# A helical minibinder against MraZ

## The starting design and how it sits

The target is the transcriptional regulator MraZ from Nitrospirota, possibly a single domain of it. Structures and outcomes here are all computed rather than measured, so every effect on binding should be read as a prediction.

Target sequence: MLGSDPWPLWRKNIMFAGQYHCKLDEKGRFIFPTPLREQVEGDRVIFVKGQDLPLSAYSVQEWEKVLARVKESFDEDQSRLFMHYVVAEAASSEIDKTGRVLIPGRLRKVIPLEDDLEIVVVGMFHRLEIWNPSEWRRYLMQHDEQLEENLGKMLDLL

Starting binder, 65 residues: SEELIRRIEAVMDKLLEAIQAKYAREARLEKAPGGDAEELRRNFRQREQLEEMFVLFQAKAARLQ

This is the structural model for those sequences.
Amino acid sequence: MLGSDPWPLWRKNIMFAGQYHCKLDEKGRFIFPTPLREQVEGDRVIFVKGQDLPLSAYSVQEWEKVLARVKESFDEDQSRLFMHYVVAEAASSEIDKTGRVLIPGRLRKVIPLEDDLEIVVVGMFHRLEIWNPSEWRRYLMQHDEQLEENLGKMLDLL
Amino acid sequence: SEELIRRIEAVMDKLLEAIQAKYAREARLEKAPGGDAEELRRNFRQREQLEEMFVLFQAKAARLQ
Repeated sequence: MLGSDPWPLWRKNIMFAGQYHCKLDEKGRFIFPTPLREQVEGDRVIFVKGQDLPLSAYSVQEWEKVLARVKESFDEDQSRLFMHYVVAEAASSEIDKTGRVLIPGRLRKVIPLEDDLEIVVVGMFHRLEIWNPSEWRRYLMQHDEQLEENLGKMLDLL
Repeated sequence: SEELIRRIEAVMDKLLEAIQAKYAREARLEKAPGGDAEELRRNFRQREQLEEMFVLFQAKAARLQ
């Protein structure tokens, strides 16, 4: 049992978890979930779209770690592509006094939003992922059989 | 269905323990002289896989409630 705190102490520092159904207003803002807000130092969030990945969001601290890892891992050609297609398109937004944050319009277009303007914000430990609810549900359903199989195997090993 | 939720939660606890172990190993590998870059990358991939599995089980448990 996790006791009165559902997360181990090592995770409390900078870890996102959980799934949060949010709704964008007409300006493209959503209320940043409070449990996730507690994991963000300062008031800035970096939105990033990478190839073959959902729209993501990072704290500034975690985004700086990503940039450092790219600098260490990529040659000049790879670094130029990363700068051109990822960093140049990244955008920061502030969480305002009412707890809202804007997804910048050019990045918002990569989310196939429906008329209800709903999104699912998924904590993925070092980053957030921003999903269309139907796509998130489809992703979960695609993995359902695998999860049932892994559940049995993992319980047998434990 | 309550039994399934309990089983999922038990797996999630074990996944958190495994994830913590991967972070501890990452810290040791980063401090090692002549660091093994391939082992660091393997450990990182394994941690990411465990983290994704945790998220999927958490989502499944939420759907069952």

The binder meets the target with two helices. On helix 1, R7, I8, V11, K14 and L15 cover a hydrophobic strip formed by target L151, M154, L155 and L158. Further along, L16, I19, Q20 and Y23 lie among target loop residues, including W7, W10, F125 and H126.

On helix 2, E51, F54 and V55 sit against target M124 and F125, while L56, F57 and A59 follow the helical surface from target Y139 to L151. Binder Q58 hydrogen bonds to the backbone of target G18. Binder K60 forms salt bridges with target D144 and E148, and R63 also pairs with D144.

Each trial edits the incumbent, the best design so far, and is compared with it. Edits always refer to binder residues.

## The aromatic loops and the hydrophobic strip

Trial 1 makes Q20L/E51Q/R63M, and predicted affinity holds about level. Leucine at 20 only grazes target W10, while glutamine at 51 still rests against target F125. Methionine at 63 gives up the salt bridge to target D144 but stays on L140, and binder A59 picks up target Q19. The charges at 51 and 63 appear dispensable in this combination. The starting design remains the incumbent.

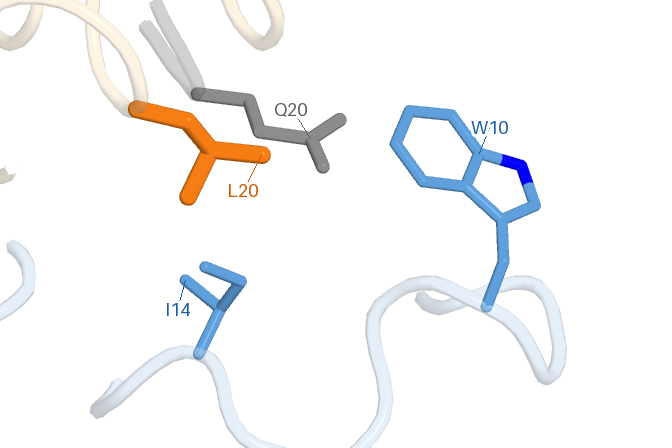
Q20L beside target W10 and I14, with the old side chain gray, the new one orange and target residues blue, as in all the close-ups. The close-ups each come from a single predicted structure, whose polar contacts are dashed; some don't hold up in repeat predictions, and the text doesn't count them.

In trial 2, L4F/K14W/F54V, predicted affinity falls. The phenylalanine at 4 settles against target L151, and the tryptophan at 14 meets target M154 where lysine met L158. Valine at 54 keeps target F125 but no longer reaches W7, and binder Q58 loses its hydrogen bond to target G18. The added bulk on helix 1 may not compensate for a less well seated helix 2. The edits are dropped.

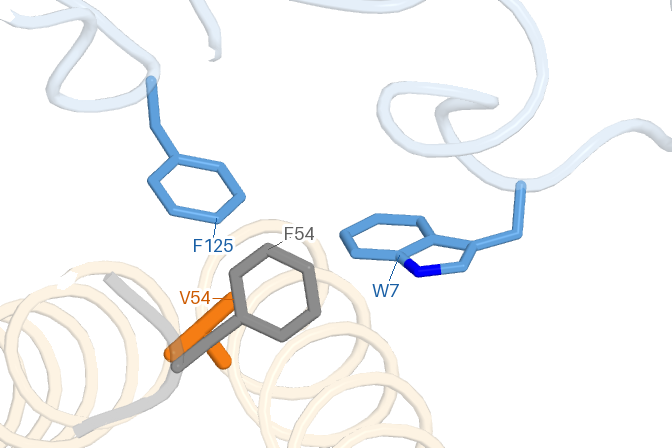
F54V with target W7 and F125.

Predicted affinity falls with trial 3, Q20H/Y23R/E51D. Binder Y23 had spanned target W10, M15 and H126 and hydrogen bonded to H126, whereas arginine keeps only a contact with H126. Histidine at 20 just brushes target W10, and aspartate at 51 stays on F125. New contacts form, including a salt bridge from binder D13 to target R11, but they may be a poor exchange for a ring that fits among the loops. None of the edits is kept.

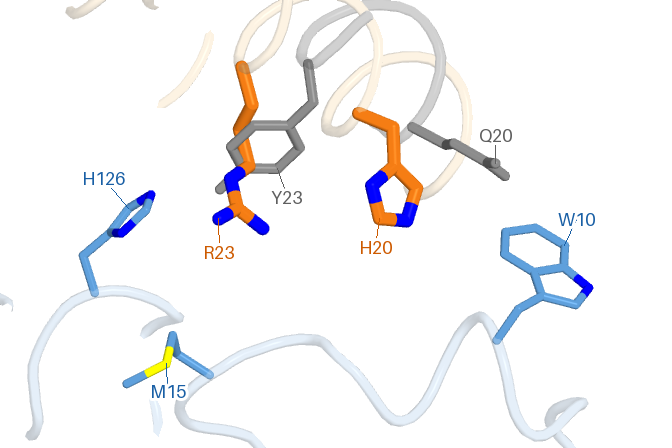
Y23R and Q20H with target W10, M15 and H126.

Trial 4 tries L4I/I8N/E51S, and predicted affinity falls. Neither position 4 nor position 8 now holds target L151, although serine at 51 still touches F125. The binder shifts, gaining a salt bridge from its E48 to target R127 but losing contacts with target M154, L155 and G18. A polar asparagine facing the hydrophobic strip is a plausible cause, though it is not tested alone. The incumbent stands.

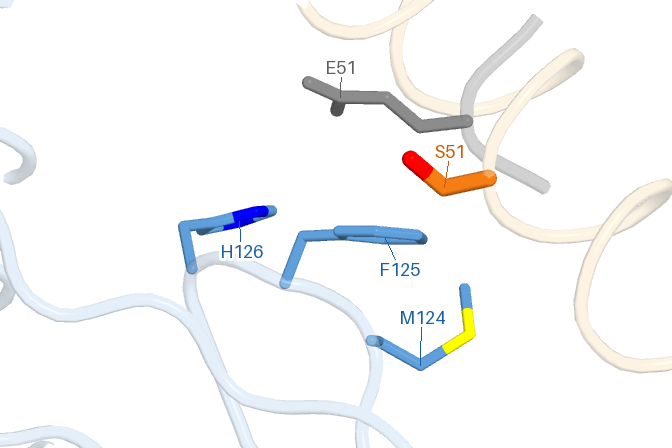
E51S with target M124, F125 and H126.

With V11L/E51M in trial 5, predicted affinity is essentially unchanged. Valine at 11 touched target L151, M154 and L155, but the longer leucine keeps only L155. Methionine at 51 spreads across target M124, F125 and H126, while binder R47 loses its hydrogen bond to H126. Gains and losses may cancel, and the edits are not carried forward.

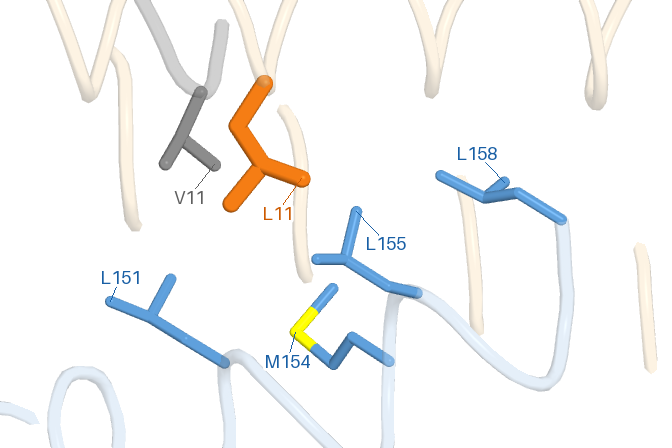
V11L with target L151, M154, L155 and L158.

## Helix 2 and the residues around it

Trial 6 introduces R47W/R63A, and predicted affinity falls. The arginines had supplied a hydrogen bond to target H126 and a salt bridge to target D144. The edited binder cannot be placed reliably, so its contacts offer no explanation. Each bond was lost earlier at no net cost, which suggests that the bulk of tryptophan or the shortness of alanine may matter more. Both edits are discarded.

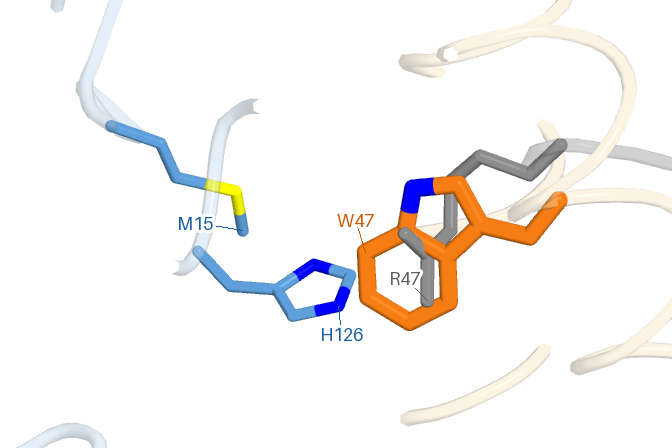
R47W with target M15 and H126.

For trial 7, L16F/R47H/F54H, predicted affinity falls sharply. In the incumbent, L16 and F54 both lie against target W7 and F125, and R47 bonds to target H126. The variant's position on the target is uncertain. Enlarging one member of that hydrophobic pair while making the other more polar could spoil their joint fit. The incumbent is retained.

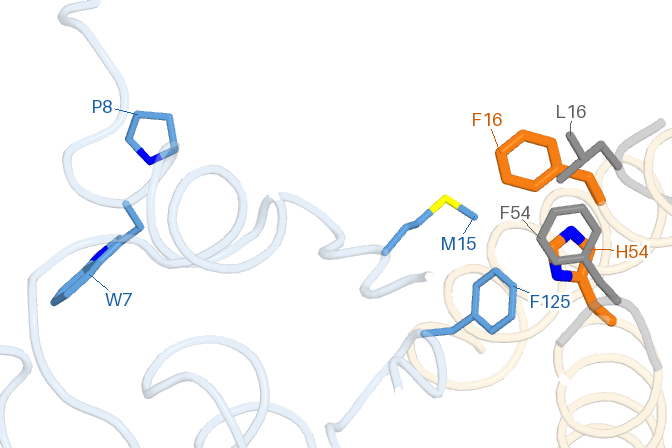
L16F and F54H with target W7, P8, M15 and F125.

L15H/Y23A/A59F, trial 8, brings a large fall in predicted affinity. No dependable arrangement of the complex emerges, so any reason must be inferred from the old contacts. Histidine puts a polar ring where leucine met target M154, and alanine removes the tyrosine's reach to target W10, M15 and H126. Phenylalanine needs far more room than A59 occupied beside target L140. The set is rejected.

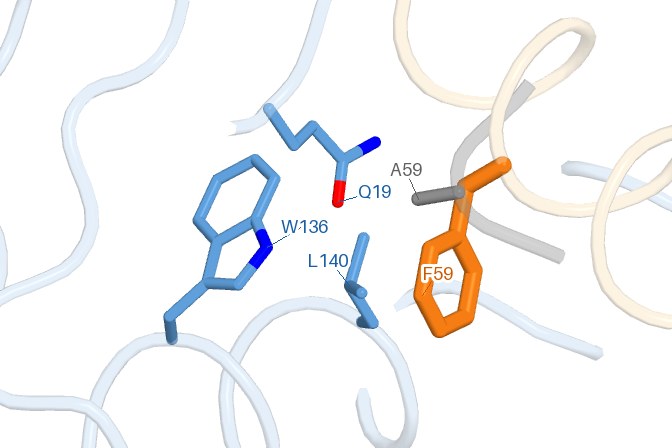
A59F with target Q19, W136 and L140.

Trial 9 makes R7Q/M53Q/F54Y, and predicted affinity rises. Methionine at 53 only skimmed target N150 and M154, whereas glutamine hydrogen bonds to N150, pairing amide with amide. Glutamine at 7 keeps target L155 but releases L151. Tyrosine at 54 stays on target F125 and loses W7, as valine did, so that loss need not be costly. The new hydrogen bond is a plausible contributor, and all three edits enter the incumbent.

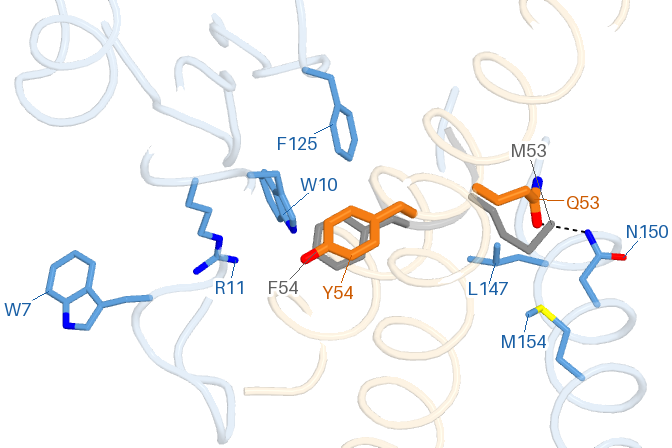
F54Y and M53Q with target W7, W10, R11, F125, L147, N150 and M154.

In trial 10, Q7W/A59L/K60V, predicted affinity falls steeply. Before the edits, Q7 touched target L155, A59 sat against target L140, and K60 lay along target L147 while pairing with D144 and E148. The new complex is too uncertain to interpret. Valine cannot make those salt bridges, and leucine, like phenylalanine before it, may crowd position 59. The trial 9 design stays in place.

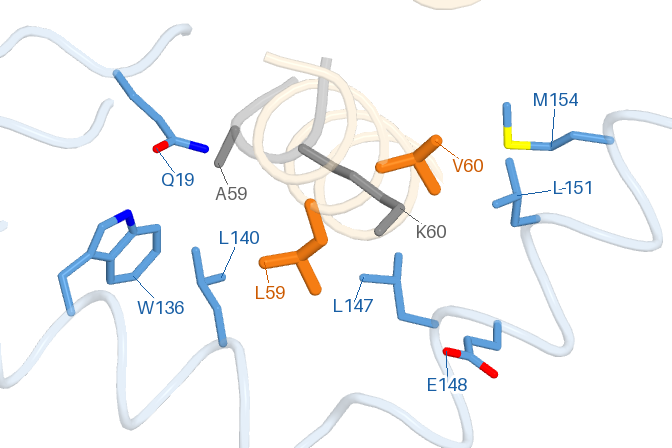
K60V and A59L with target Q19, W136, L140, L147, E148, L151 and M154.

## The polar rim and the surface around target Q19

Predicted affinity rises in trial 11, with F44R/E52H. Histidine at 52 preserves the hydrogen bond that glutamate made to target Y139. Arginine at 44 lies against target R69 as phenylalanine did, although this brings positive charges together. Binder Q20 also gains a contact with target W7. These contacts do not clearly explain the improvement. Both edits are carried forward.

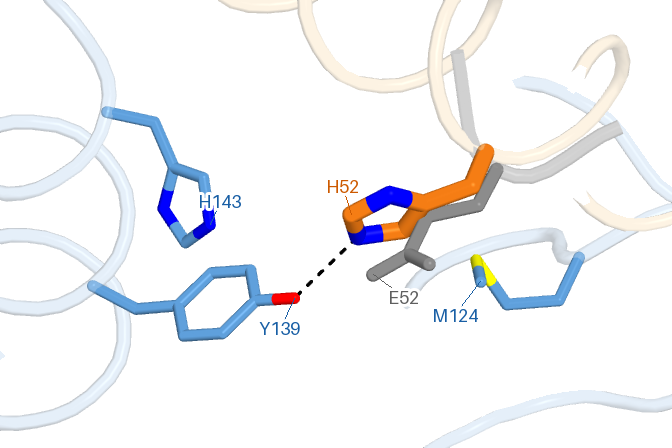
E52H with target M124, Y139 and H143.

Trial 12 combines A10L/Q58E/R63M, and predicted affinity rises. Alanine at 10 had no lasting contact, but leucine reaches target L158, extending coverage of the hydrophobic strip. Glutamate at 58 keeps the hydrogen bonds that glutamine made to target Q19 and the G18 backbone, and its charge may make it a stronger acceptor. Methionine at 63 again trades away the salt bridge while staying on target L140, and binder A59 gains target W136. This design becomes the incumbent.

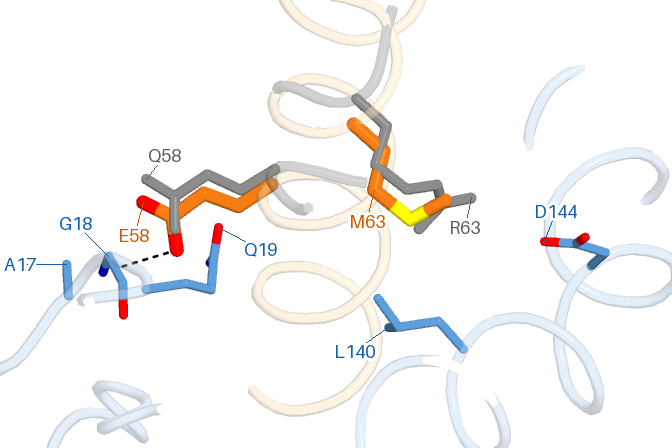
Q58E and R63M with target A17, G18, Q19, L140 and D144.

With Q20F/R44S/A62V, trial 13, predicted affinity falls. Phenylalanine at 20 sits more firmly on target W10 than glutamine did, while valine at 62, like alanine, hardly reaches target Q19. Serine at 44 loses both the contact with target R69 and a salt bridge that arginine makes to target E72 in the incumbent. Binder A59 also slips from target Q19 and W136. These losses may outweigh the aromatic contact, and the edits are set aside.

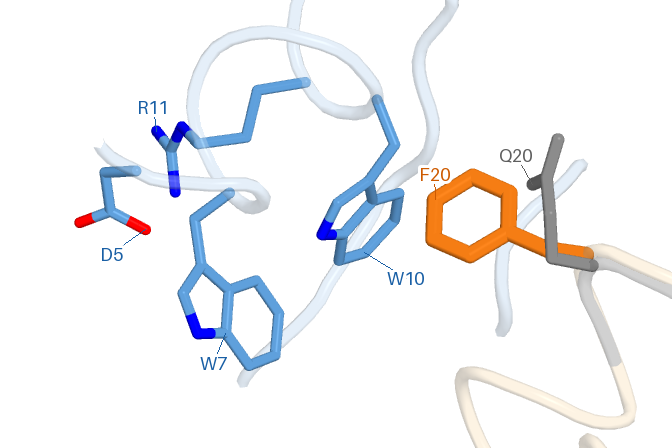
Q20F with target D5, W7, W10 and R11.

Trial 14 tests Q20R/Q53S/E58Q, and predicted affinity falls. Arginine at 20 leans on target W7, while serine at 53 is apparently too short to keep even a light contact with target N150. Glutamine at 58 makes the same hydrogen bonds as glutamate. Undoing Q58E and removing the amide at 53 both reverse parts of earlier gains, but their effects cannot be separated from that of Q20R. The incumbent is unchanged.

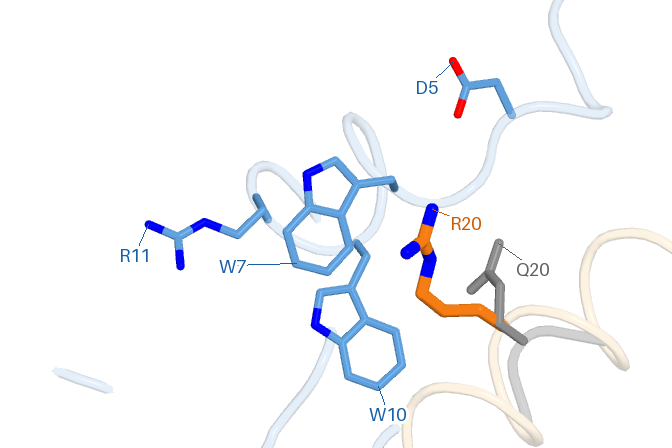
Q20R with target D5, W7, W10 and R11.

L4K/A59G/A62I follows as trial 15, and predicted affinity rises. Lysine at 4 replaces a glancing contact with target L151 by a salt bridge to target E148. Glycine at 59 makes less contact than alanine, but isoleucine at 62 now rests on target Q19. Binder V55 gains target W136 and a backbone hydrogen bond with Q19, and binder E58 nestles against target G18. Removing the methyl group at 59 may let helix 2 settle closer. All three edits are adopted.

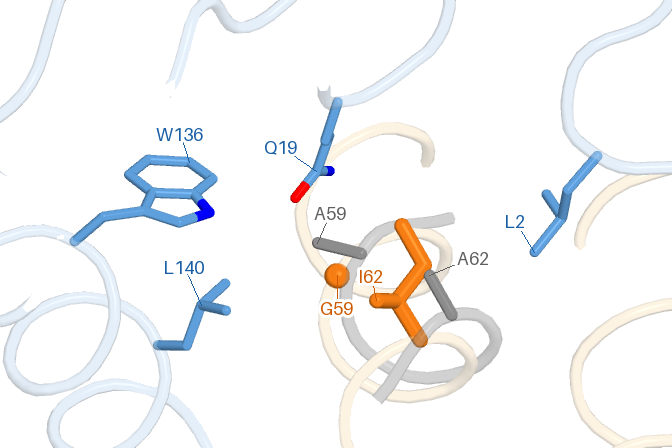
A59G and A62I with target L2, Q19, W136 and L140.

In trial 16, Q20F/A27E/G59A, predicted affinity falls. Position 20 moves from target W10 to W7 and R11, and glutamate at 27 forms a salt bridge with R11 where alanine had no stable contact. Alanine at 59 regains target L140, but binder E58 loses its close fit against target Q19, and M63 leaves target R137. This is consistent with a tight space at 59, although Q20F also appears in an earlier fall. The edits are not kept.

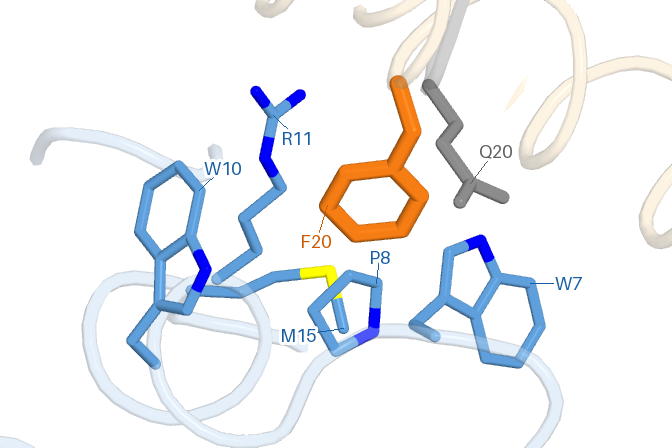
Q20F with target W7, P8, W10, R11 and M15.

## The final design

The best design overall comes from trial 15 and carries L4K/R7Q/A10L/F44R/E52H/M53Q/F54Y/Q58E/A59G/A62I/R63M. Its predicted affinity is far above that of the start, and its interface is modelled with confidence.

Final binder: SEEKIRQIELVMDKLLEAIQAKYAREARLEKAPGGDAEELRRNRRQREQLEHQYVLFEGKAIMLQ

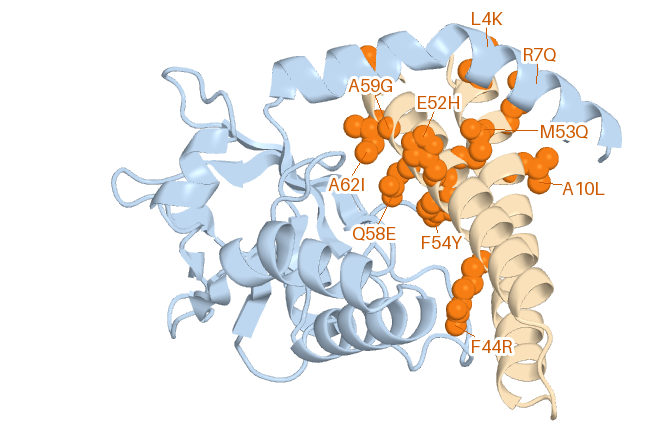
The whole final complex, with the target pale blue, the binder pale orange and side chains that differ from the start shown as orange spheres.

## What this target wants from a binder

The predictions favor hydrophobic coverage of target L151, M154, L155 and L158, supplied by binder I8, L10, V11, L15 and F57. At the target loops, they favor L16 and I19, with tyrosines at 23 and 54 against target H126 and F125 respectively. Binder V55 and L56 continue this nonpolar face along helix 2.

Around it, the preferred designs place lysines at 4 and 60 near target E148 and D144. They have hydrogen bonding side chains at 52, 53 and 58, facing target Y139, N150 and the G18–Q19 segment. Glycine at 59 with isoleucine at 62 suits the surface around target Q19, and position 63 can be methionine.

Because edits always come in groups, individual preferences remain inferences. The predictions argue against large residues at 59, polar ones at 8 or 15, rings at 20 or 47, shortened side chains at 51, and replacing Y23 or K60.